The starting design was a 126-residue nanobody modelled against an SCP2 domain-containing protein, with its loops lying across a helix and a neighbouring strand. All structures and binding outcomes here were computed, not measured.

Target sequence: MLEILLTMQQRLDASPHLLRLGKLFCETVLIEVEDRSFYLQFRDGHLVSITPGPSAKTPWRFALRTDKAALAAFWEPVPKPGFHDIFGLVKIGRGRIDGDILALVKNLRFFKEFMALGRPAAGGEKPA

Starting nanobody: QVQLVESGGGLVQAGGSLRLSCAASGRTSEILEVGWFRQAPGKEREIVGAIQWVGDKTYYADSVRGRVTISRDYAQNTVYLQMNSLKPEDTAVYYCAAAEQIIVGPYISPSWMDYWGQGTQVTVSS

Backbone model:
């Protein structure tokens, strides 16, 4: 889990368009996967720190709670129907969003695209 | 509680090399990043570089980039700072610090660190 989050941080830094999209995003997000949790601190669209939980001292704005299998399916190179969109996990009963929903909605596309950075490229795909 | 002990400091001529060691002991299983900092007389403590415990990714401050290398010995639970092409302005007390979180390189500062060593003096003569 931590290794994937570090990869996502690196890919975010390599994505000028995504950094611009998240320029006003300065929140701490809790990602909870069964018994494991991670606090992701963002500053102006950059992921500046990752803290393993539990941590009663770490405030968060909103949380995404899911299970290992659902998140793994979401991160597959070609996800199955229902697993292609991180918010689709909520629709199929495999995810939950807690906290300040308005903060999430204001930054929906940024967070959606950030979460998808955990996917490896599909086999044989080359960027133009 | 984590204890950090630096060693390897001393007097060296400009252009020379020095390797500092940071031995970690105690409850080290929660450490996710180790950083090297330095403080020259009359100046604030500043980052030199750091190594992430996952994947061994390193970060170096611009003032030392290309002249230093951070590495670790997993068996001895030790982090090294290899310094080459030393300059008189590298004269400082060098500190090892550890954090129970990952801090992305450019954002690393003393305030993120949970544990500190006592420091080791490095003096570079002209």
């Amino acid at each position: 889990m931590l290794e994937i989050l570090l990869t996502m941080q690196q890919r975010l830094d390599a994505s000028p368009h995504l950094l611009r999209l998240g320029k006003l995003f300065c929140e701490t997000v809790l990602i909870e996967v069964e018994d494991r949790s991670f606090y992701l601190q963002f500053r102006d669209g950059h992921l500046v720190s990752i803290t393993p939980g539990p941590s009663a001292k770490t405030p968060w704005r909103f949380a995404l709670r899911t299970d290992k299998a659902a998140l793994a399916a979401f991160w597959e190179p070609v996800p199955k129907p229902g697993f292609h969109d991180i918010f689709g996990l909520v629709k199929i009963g495999r995810g939950r969003i807690d906290g300040d929903i308005l903060a999430l909605v204001k930054n929906l596309r940024f967070f959606k695209e950030f979460m998808a950075l955990g996917r490896p490229a599909a086999g044989g795909e080359k960027p133009a | 509680q984590v204890q950090l002990v630096e060693s390897g400091g001393g007097l060296v001529q400009a252009g020379g090399s020095l390797r500092l060691s940071c031995a970690a002991s105690g409850r080290t299983s929660e450490i996710l990043e180790v950083g090297w900092f330095r403080q020259a007389p009359g100046k604030e403590r500043e980052i030199v570089g750091a190594i992430q415990w996952v994947g061994d990714k390193t970060y170096y401050a611009d003032s030392v980039r290309g002249r230093v290398t951070i590495s670790r010995d997993y068996a001895q639970n030790t982090v090294y700072l290899q310094m080459n092409s030393l300059k008189p302005e590298d004269t400082a007390v060098y500190y090892c610090a550890a954090a129970e979180q990952i801090i992305v390189g450019p954002y690393i500062s003393p305030s993120w660190m949970d544990y500190w060593g006592q420091g080791t003096q490095v003096t570079v003569s002209s």

Numbering runs sequentially along each chain, without an antibody scheme, and residues belong to the binder unless labelled as the target's.

CDR3 followed the strand, where I102 and V104 made backbone hydrogen bonds with target I50 and V48 while also reaching target L6 and Q9 on the helix. Q101 hydrogen-bonded to target T51, Y107 rested on target V48, and W112 on target S49. In CDR1, L32 lay against target L2 and P52, and in CDR2, V54 met target E3 and L6. This design was the first reference, the best so far, from which candidates were built and against which they were judged.

## Candidate 1

What V104L with W112E did to predicted binding was reduce it. L104 kept valine's contacts and added target H46, but E112 lost tryptophan's packing against target S49. That loss was the likelier cause, though neither substitution was tested alone. The reference stood.

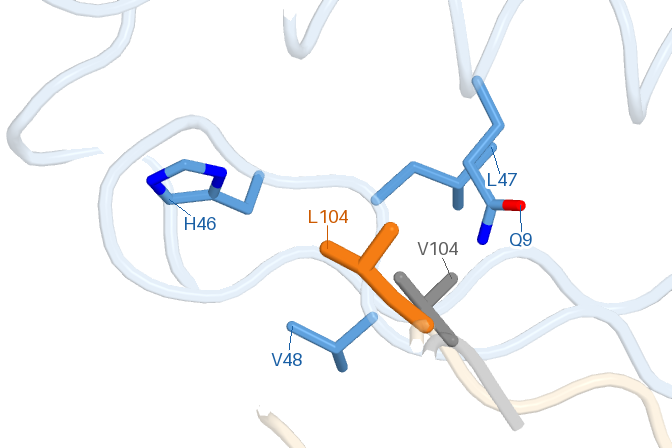
V104L beside target Q9, H46, L47 and V48, with the old side chain gray, the new one orange and target residues blue. Here and below, any dashes link polar atoms that lie close in one sampled model; the description keeps to bonds found in a majority of the models.

## Candidate 2

Provided G55N and K57R were present, the modelled hold on the target tightened. In CDR2, K57 had only grazed target Q9 and Q10, whereas R57 packed against that Q10 and hydrogen-bonded to it, plausibly through arginine's longer reach and extra donors. N55 brushed target L6, where glycine had made no lasting contact. Both substitutions entered the reference.

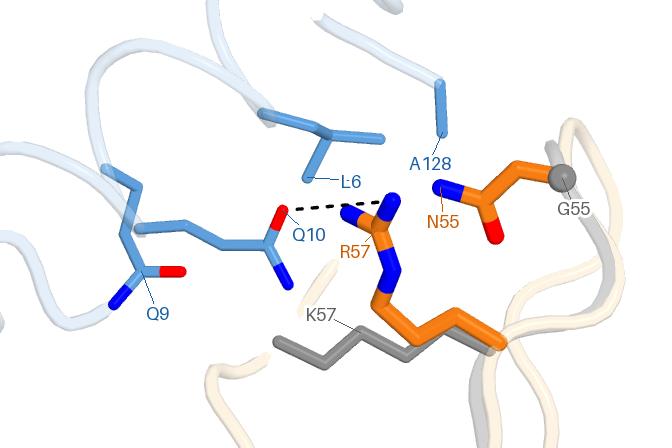
G55N and K57R near target L6, Q9 and Q10.

## Candidate 3

Binding was computed for L32W with Q101L, which hurt it badly. No reliable pose emerged, so the new contacts were unknown. Tryptophan may have been too bulky beside target L2 and P52, and leucine's side chain could not reproduce the hydrogen bond to target T51. Neither was kept.

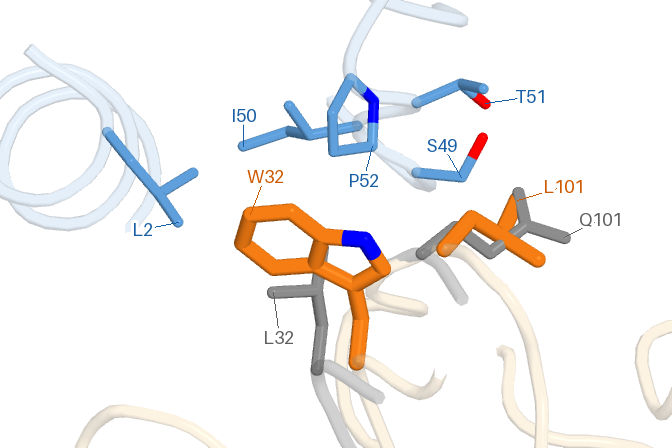
L32W and Q101L with target L2, S49, T51 and P52.

## Candidate 4

When R57S and Y107Q were applied, predicted binding went down sharply. The short S57 lost the hydrogen bond to target Q10. Q107 stayed on target V48 and gained a hydrogen bond to target R43, but gave up the reference tyrosine's contact with target H46. The new bond apparently did not offset these losses, and the pair was dropped.

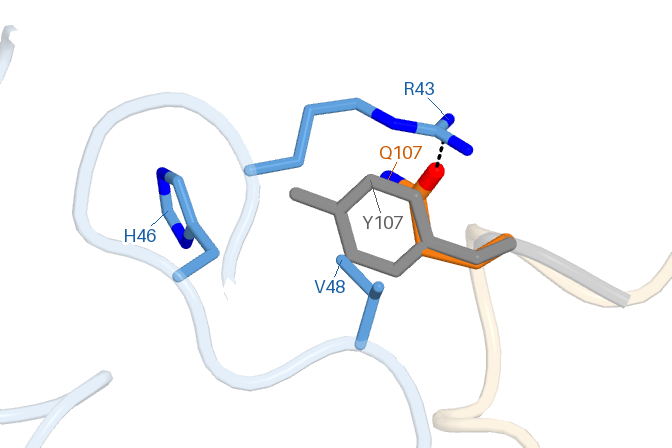
Y107Q beside target R43, H46 and V48.

## Candidate 5

The N55M and Y107Q variant's modelled grip was far looser than the reference's. M55 packed against target E3 and L6, more than asparagine had, while Q107 retained only target V48. Two large setbacks now shared Y107Q, suggesting that the aromatic ring mattered. The reference was unchanged.

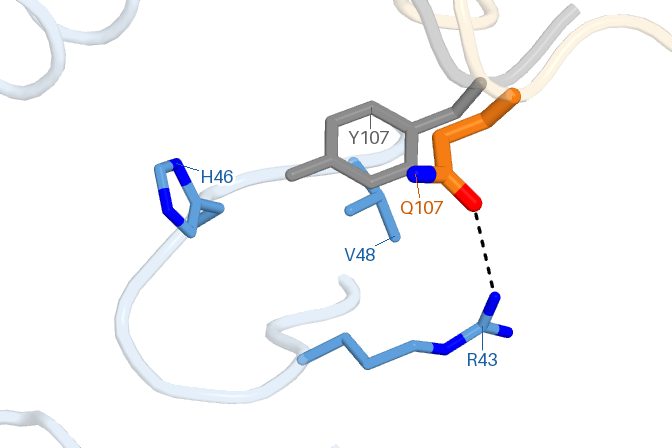
Y107Q with target R43, H46 and V48.

## Candidate 6

With L32H and Y107R in place, predicted binding was much weaker than for the reference. The binder could not be placed with confidence, so contacts offered no explanation. Both substitutions put more polar groups where leucine and tyrosine had covered largely nonpolar surface, which may have been costly. Both were discarded.

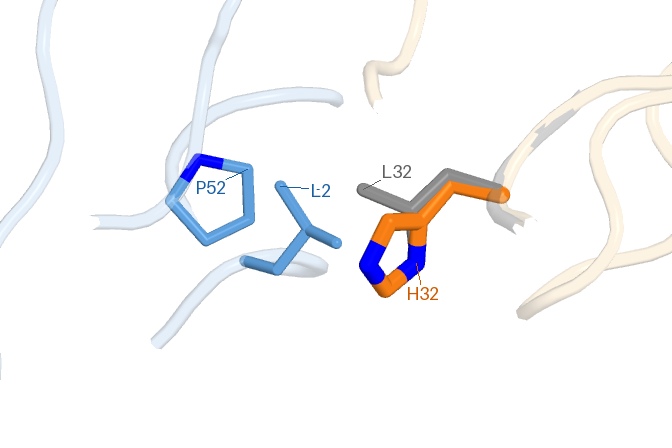
L32H, laid onto the earlier design's pose, beside target L2 and P52.

## Candidate 7

The effect of I102V with W112R was to improve predicted binding. V102 kept the backbone bond to target I50 and the packing on target L6, and added target L2. R112 exchanged packing on target S49 for a hydrogen bond to target Q41, despite the like charge of target R43 nearby. Q101's hydrogen bond also moved from target T51 to S49. The credit could not be divided, and both substitutions were carried forward.

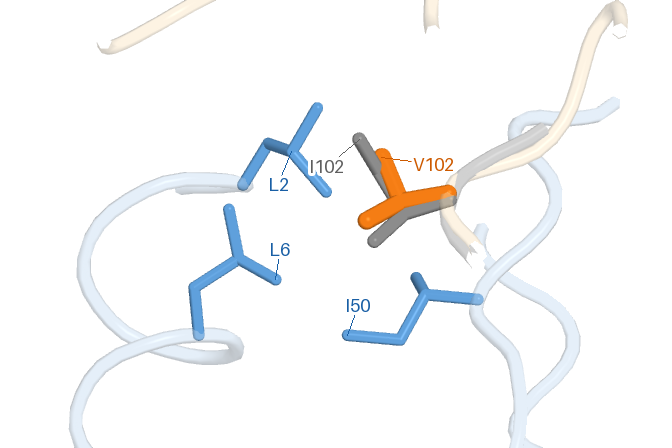
I102V among target L2, L6 and I50.

## Candidate 8

Once L32G and Y107D were present, the computed hold loosened greatly. Glycine had no side chain to offer target L2 and P52, and D107 left target H46 and scarcely reached V48. Although Q52 gained contact with target L6, Q101 and R112 lost their hydrogen bonds, suggesting a wider disturbance. The reference stayed.

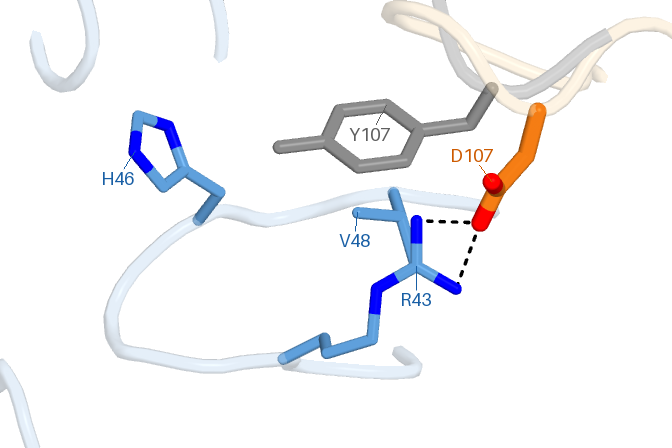
Y107D near target R43, H46 and V48.

## Candidate 9

Binding was modelled for L32T with V54R, which harmed it severely. T32 held target P52 but lost L2. V54 had been lying against target L2 and E3, yet R54 found no stable partner, even with that glutamate available. Uncovering hydrophobic target L2 was a plausible cost, and neither substitution was retained.

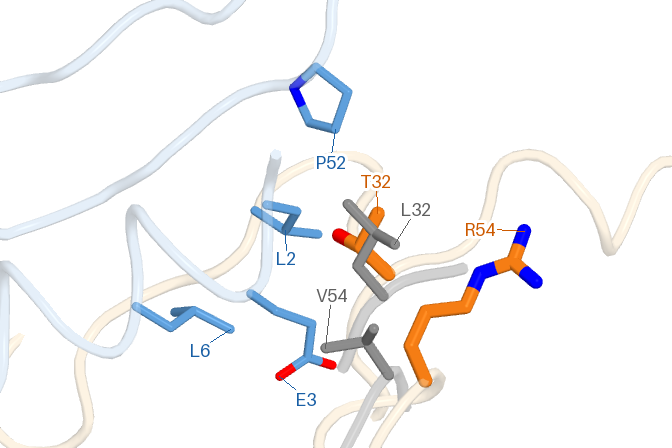
L32T and V54R with target L2, E3, L6 and P52.

## Candidate 10

When E33Q and V104F were introduced, predicted binding went up. Valine had touched target Q9 and V48. Phenylalanine kept those contacts and the backbone bond while extending to target L6, L47, S49 and I50, bridging helix and strand. Elsewhere, Q101 regained its bond to target T51 and Y107 reached target R43, while V54 and V102 left target L2.

Position 33 made no persistent contact before or after, so the ring's broad packing was the likelier source of the gain, though it was not isolated. This candidate became the reference.

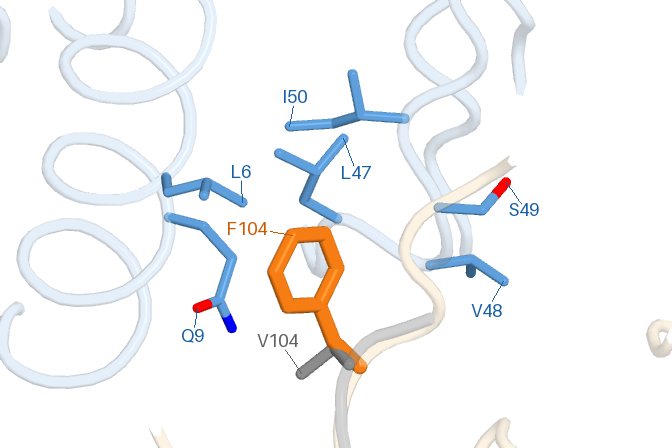
V104F among target L6, Q9, L47, V48, S49 and I50.

## Candidate 11

The L32N and N55Y variant's predicted grip was looser than before. Y55 packed against target E3 and L6 and hydrogen-bonded to the glutamate, but polar N32 merely skimmed target L2 and P52. V54 also left target E3, and Q101 lost its bond to target T51. These losses seemed to outweigh the tyrosine's gains, and the pair was set aside.

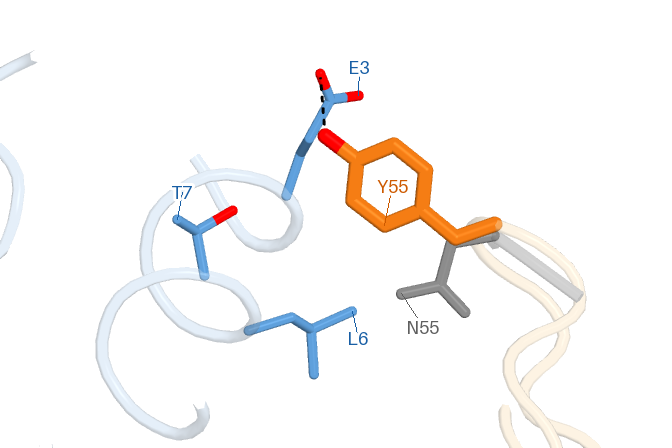
N55Y beside target E3, L6 and T7.

## Candidate 12

With F104D and Y107D in place, modelled binding was far weaker. D104 kept the backbone bond, but its packing shrank to target Q9 and V48, and its charge sat near acidic target D13. D107 formed a salt bridge with target R43 but left H46, and Q101's bond to target T51 disappeared. A salt bridge appeared to be a poor exchange for two aromatic rings, so the reference remained.

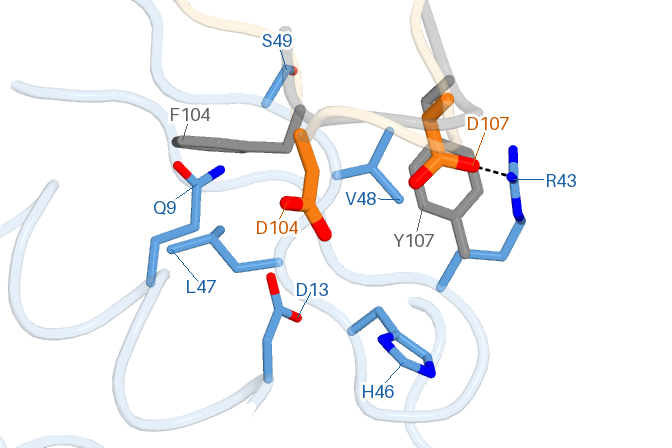
F104D and Y107D with target Q9, D13, R43, H46 and V48.

## Candidate 13

What Y107V with R112K did was lower predicted binding. V107 still met target V48 but no longer R43 or H46, suggesting that a small hydrophobic group could not replace the ring. K112 lost the bond to target Q41, and Q101 that to target S49, although V54 regained target L2. Neither substitution was adopted.

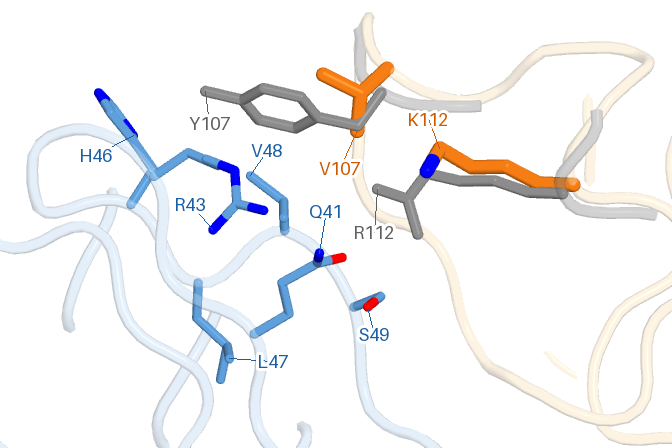
Y107V and R112K near target Q41, R43, H46 and V48.

## Candidate 14

Provided L32M and V102R were present, the modelled hold slackened greatly. There was no dependable pose to interpret. Arginine may have been too large and charged for valine's place against target L6, though flexible methionine could also have fitted target L2 and P52 poorly. The reference held.

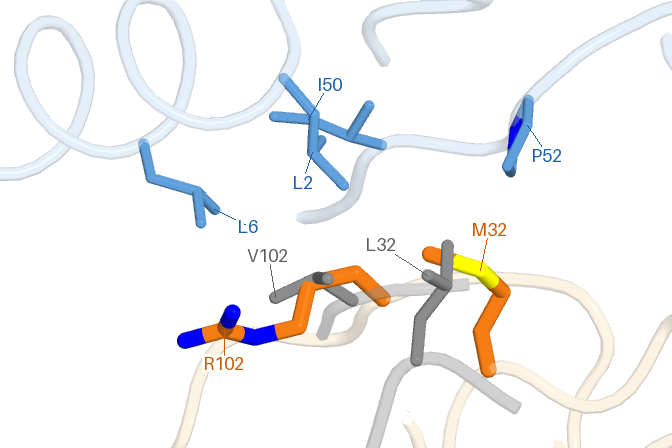
L32M and V102R with target L2, L6, I50 and P52.

## Candidate 15

Binding was computed for Q101S with I103S, which neither helped nor hurt appreciably. S101 still packed against target T51 but lost the hydrogen bonds to it and target S49, while R112 gained one to that serine. Position 103 only brushed target V48 and S49 either way. Both original side chains seemed replaceable, but the reference kept them.

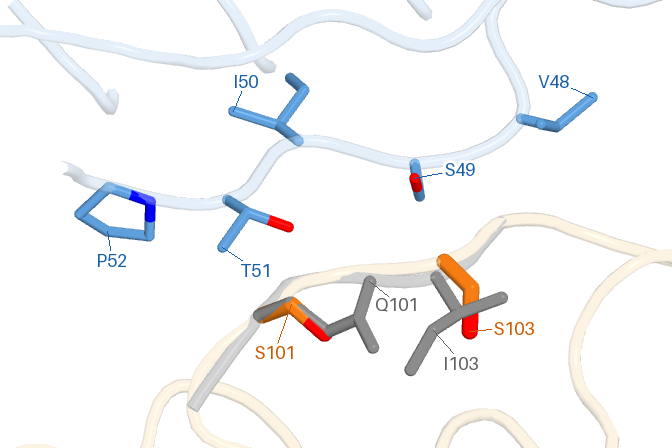
Q101S and I103S along target V48, S49, I50, T51 and P52.

## Candidate 16

When V102I and R112K were applied, predicted binding stayed about flat, leaving the reference in place. I102 matched valine's contacts. K112 only grazed target Q41 and V48, and Q101 lost its bond to target S49. This tolerance pointed to Y107V as the main liability in candidate 13, and hinted that candidate 7 owed more to replacing W112 than to valine.

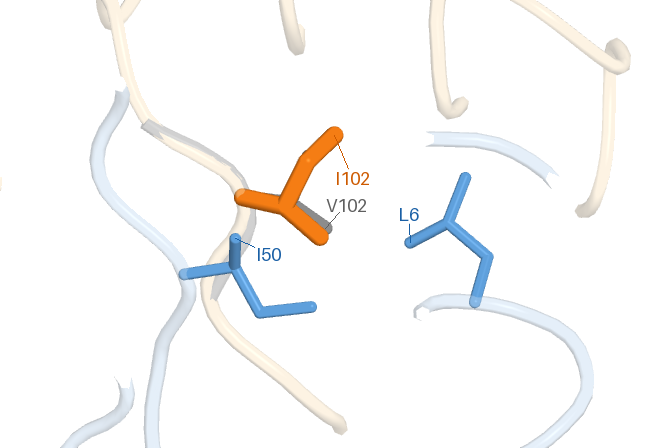
V102I beside target L6 and I50.

## Candidate 17

The R57H and E100Y variant's computed grip was not appreciably tighter or looser. H57 lost the hydrogen bond to target Q10, and position 100 stayed at the fringe of target T51 and P52. The contacts showed nothing compensating, so arginine's bond may have mattered less than candidate 2 implied. Neither substitution was taken up.

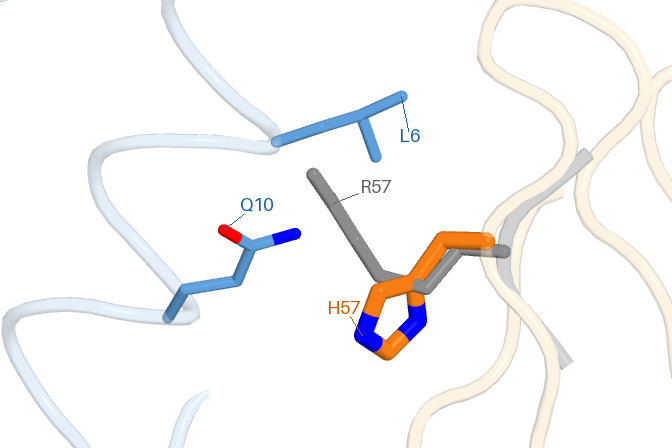
R57H near target L6 and Q10.

## What the predictions favored

Candidate 10 was the best overall, carrying E33Q, G55N, K57R, I102V, V104F and W112R. It was predicted to bind far better than the starting design, with a confidently modelled interface.

Final nanobody: QVQLVESGGGLVQAGGSLRLSCAASGRTSEILQVGWFRQAPGKEREIVGAIQWVNDRTYYADSVRGRVTISRDYAQNTVYLQMNSLKPEDTAVYYCAAAEQVIFGPYISPSRMDYWGQGTQVTVSS

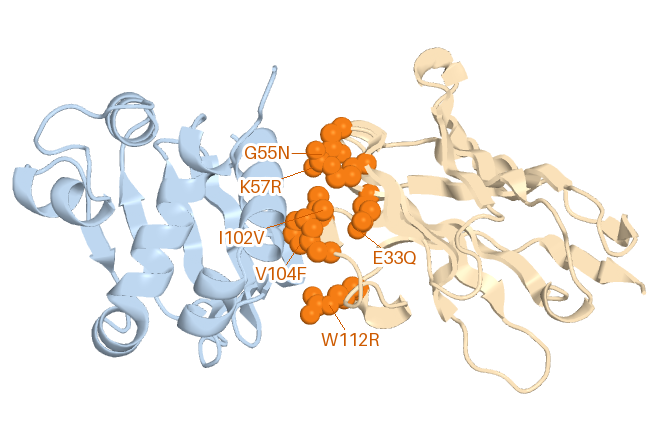
The final complex, with the target pale blue, the binder pale orange and side chains that differ from the start as orange spheres.

The predictions favored a CDR3 paired with the target strand through the backbones of 102 and 104, surrounded by hydrophobic packing. That meant valine or isoleucine at 102, phenylalanine at 104 between helix and strand, tyrosine at 107 across target R43, H46 and V48, and leucine at 32 against target L2 and P52. Every candidate that replaced L32 or Y107 fared worse, although each carried a second substitution.

Around this core, the predictions supported valine at 54, arginine or histidine at 57, and arginine or lysine at 112, while 100, 101 and 103 tolerated some change. They disfavored designs that put charge at 54, 102, 104 or 107, or that gave up core packing for a new hydrogen bond or salt bridge.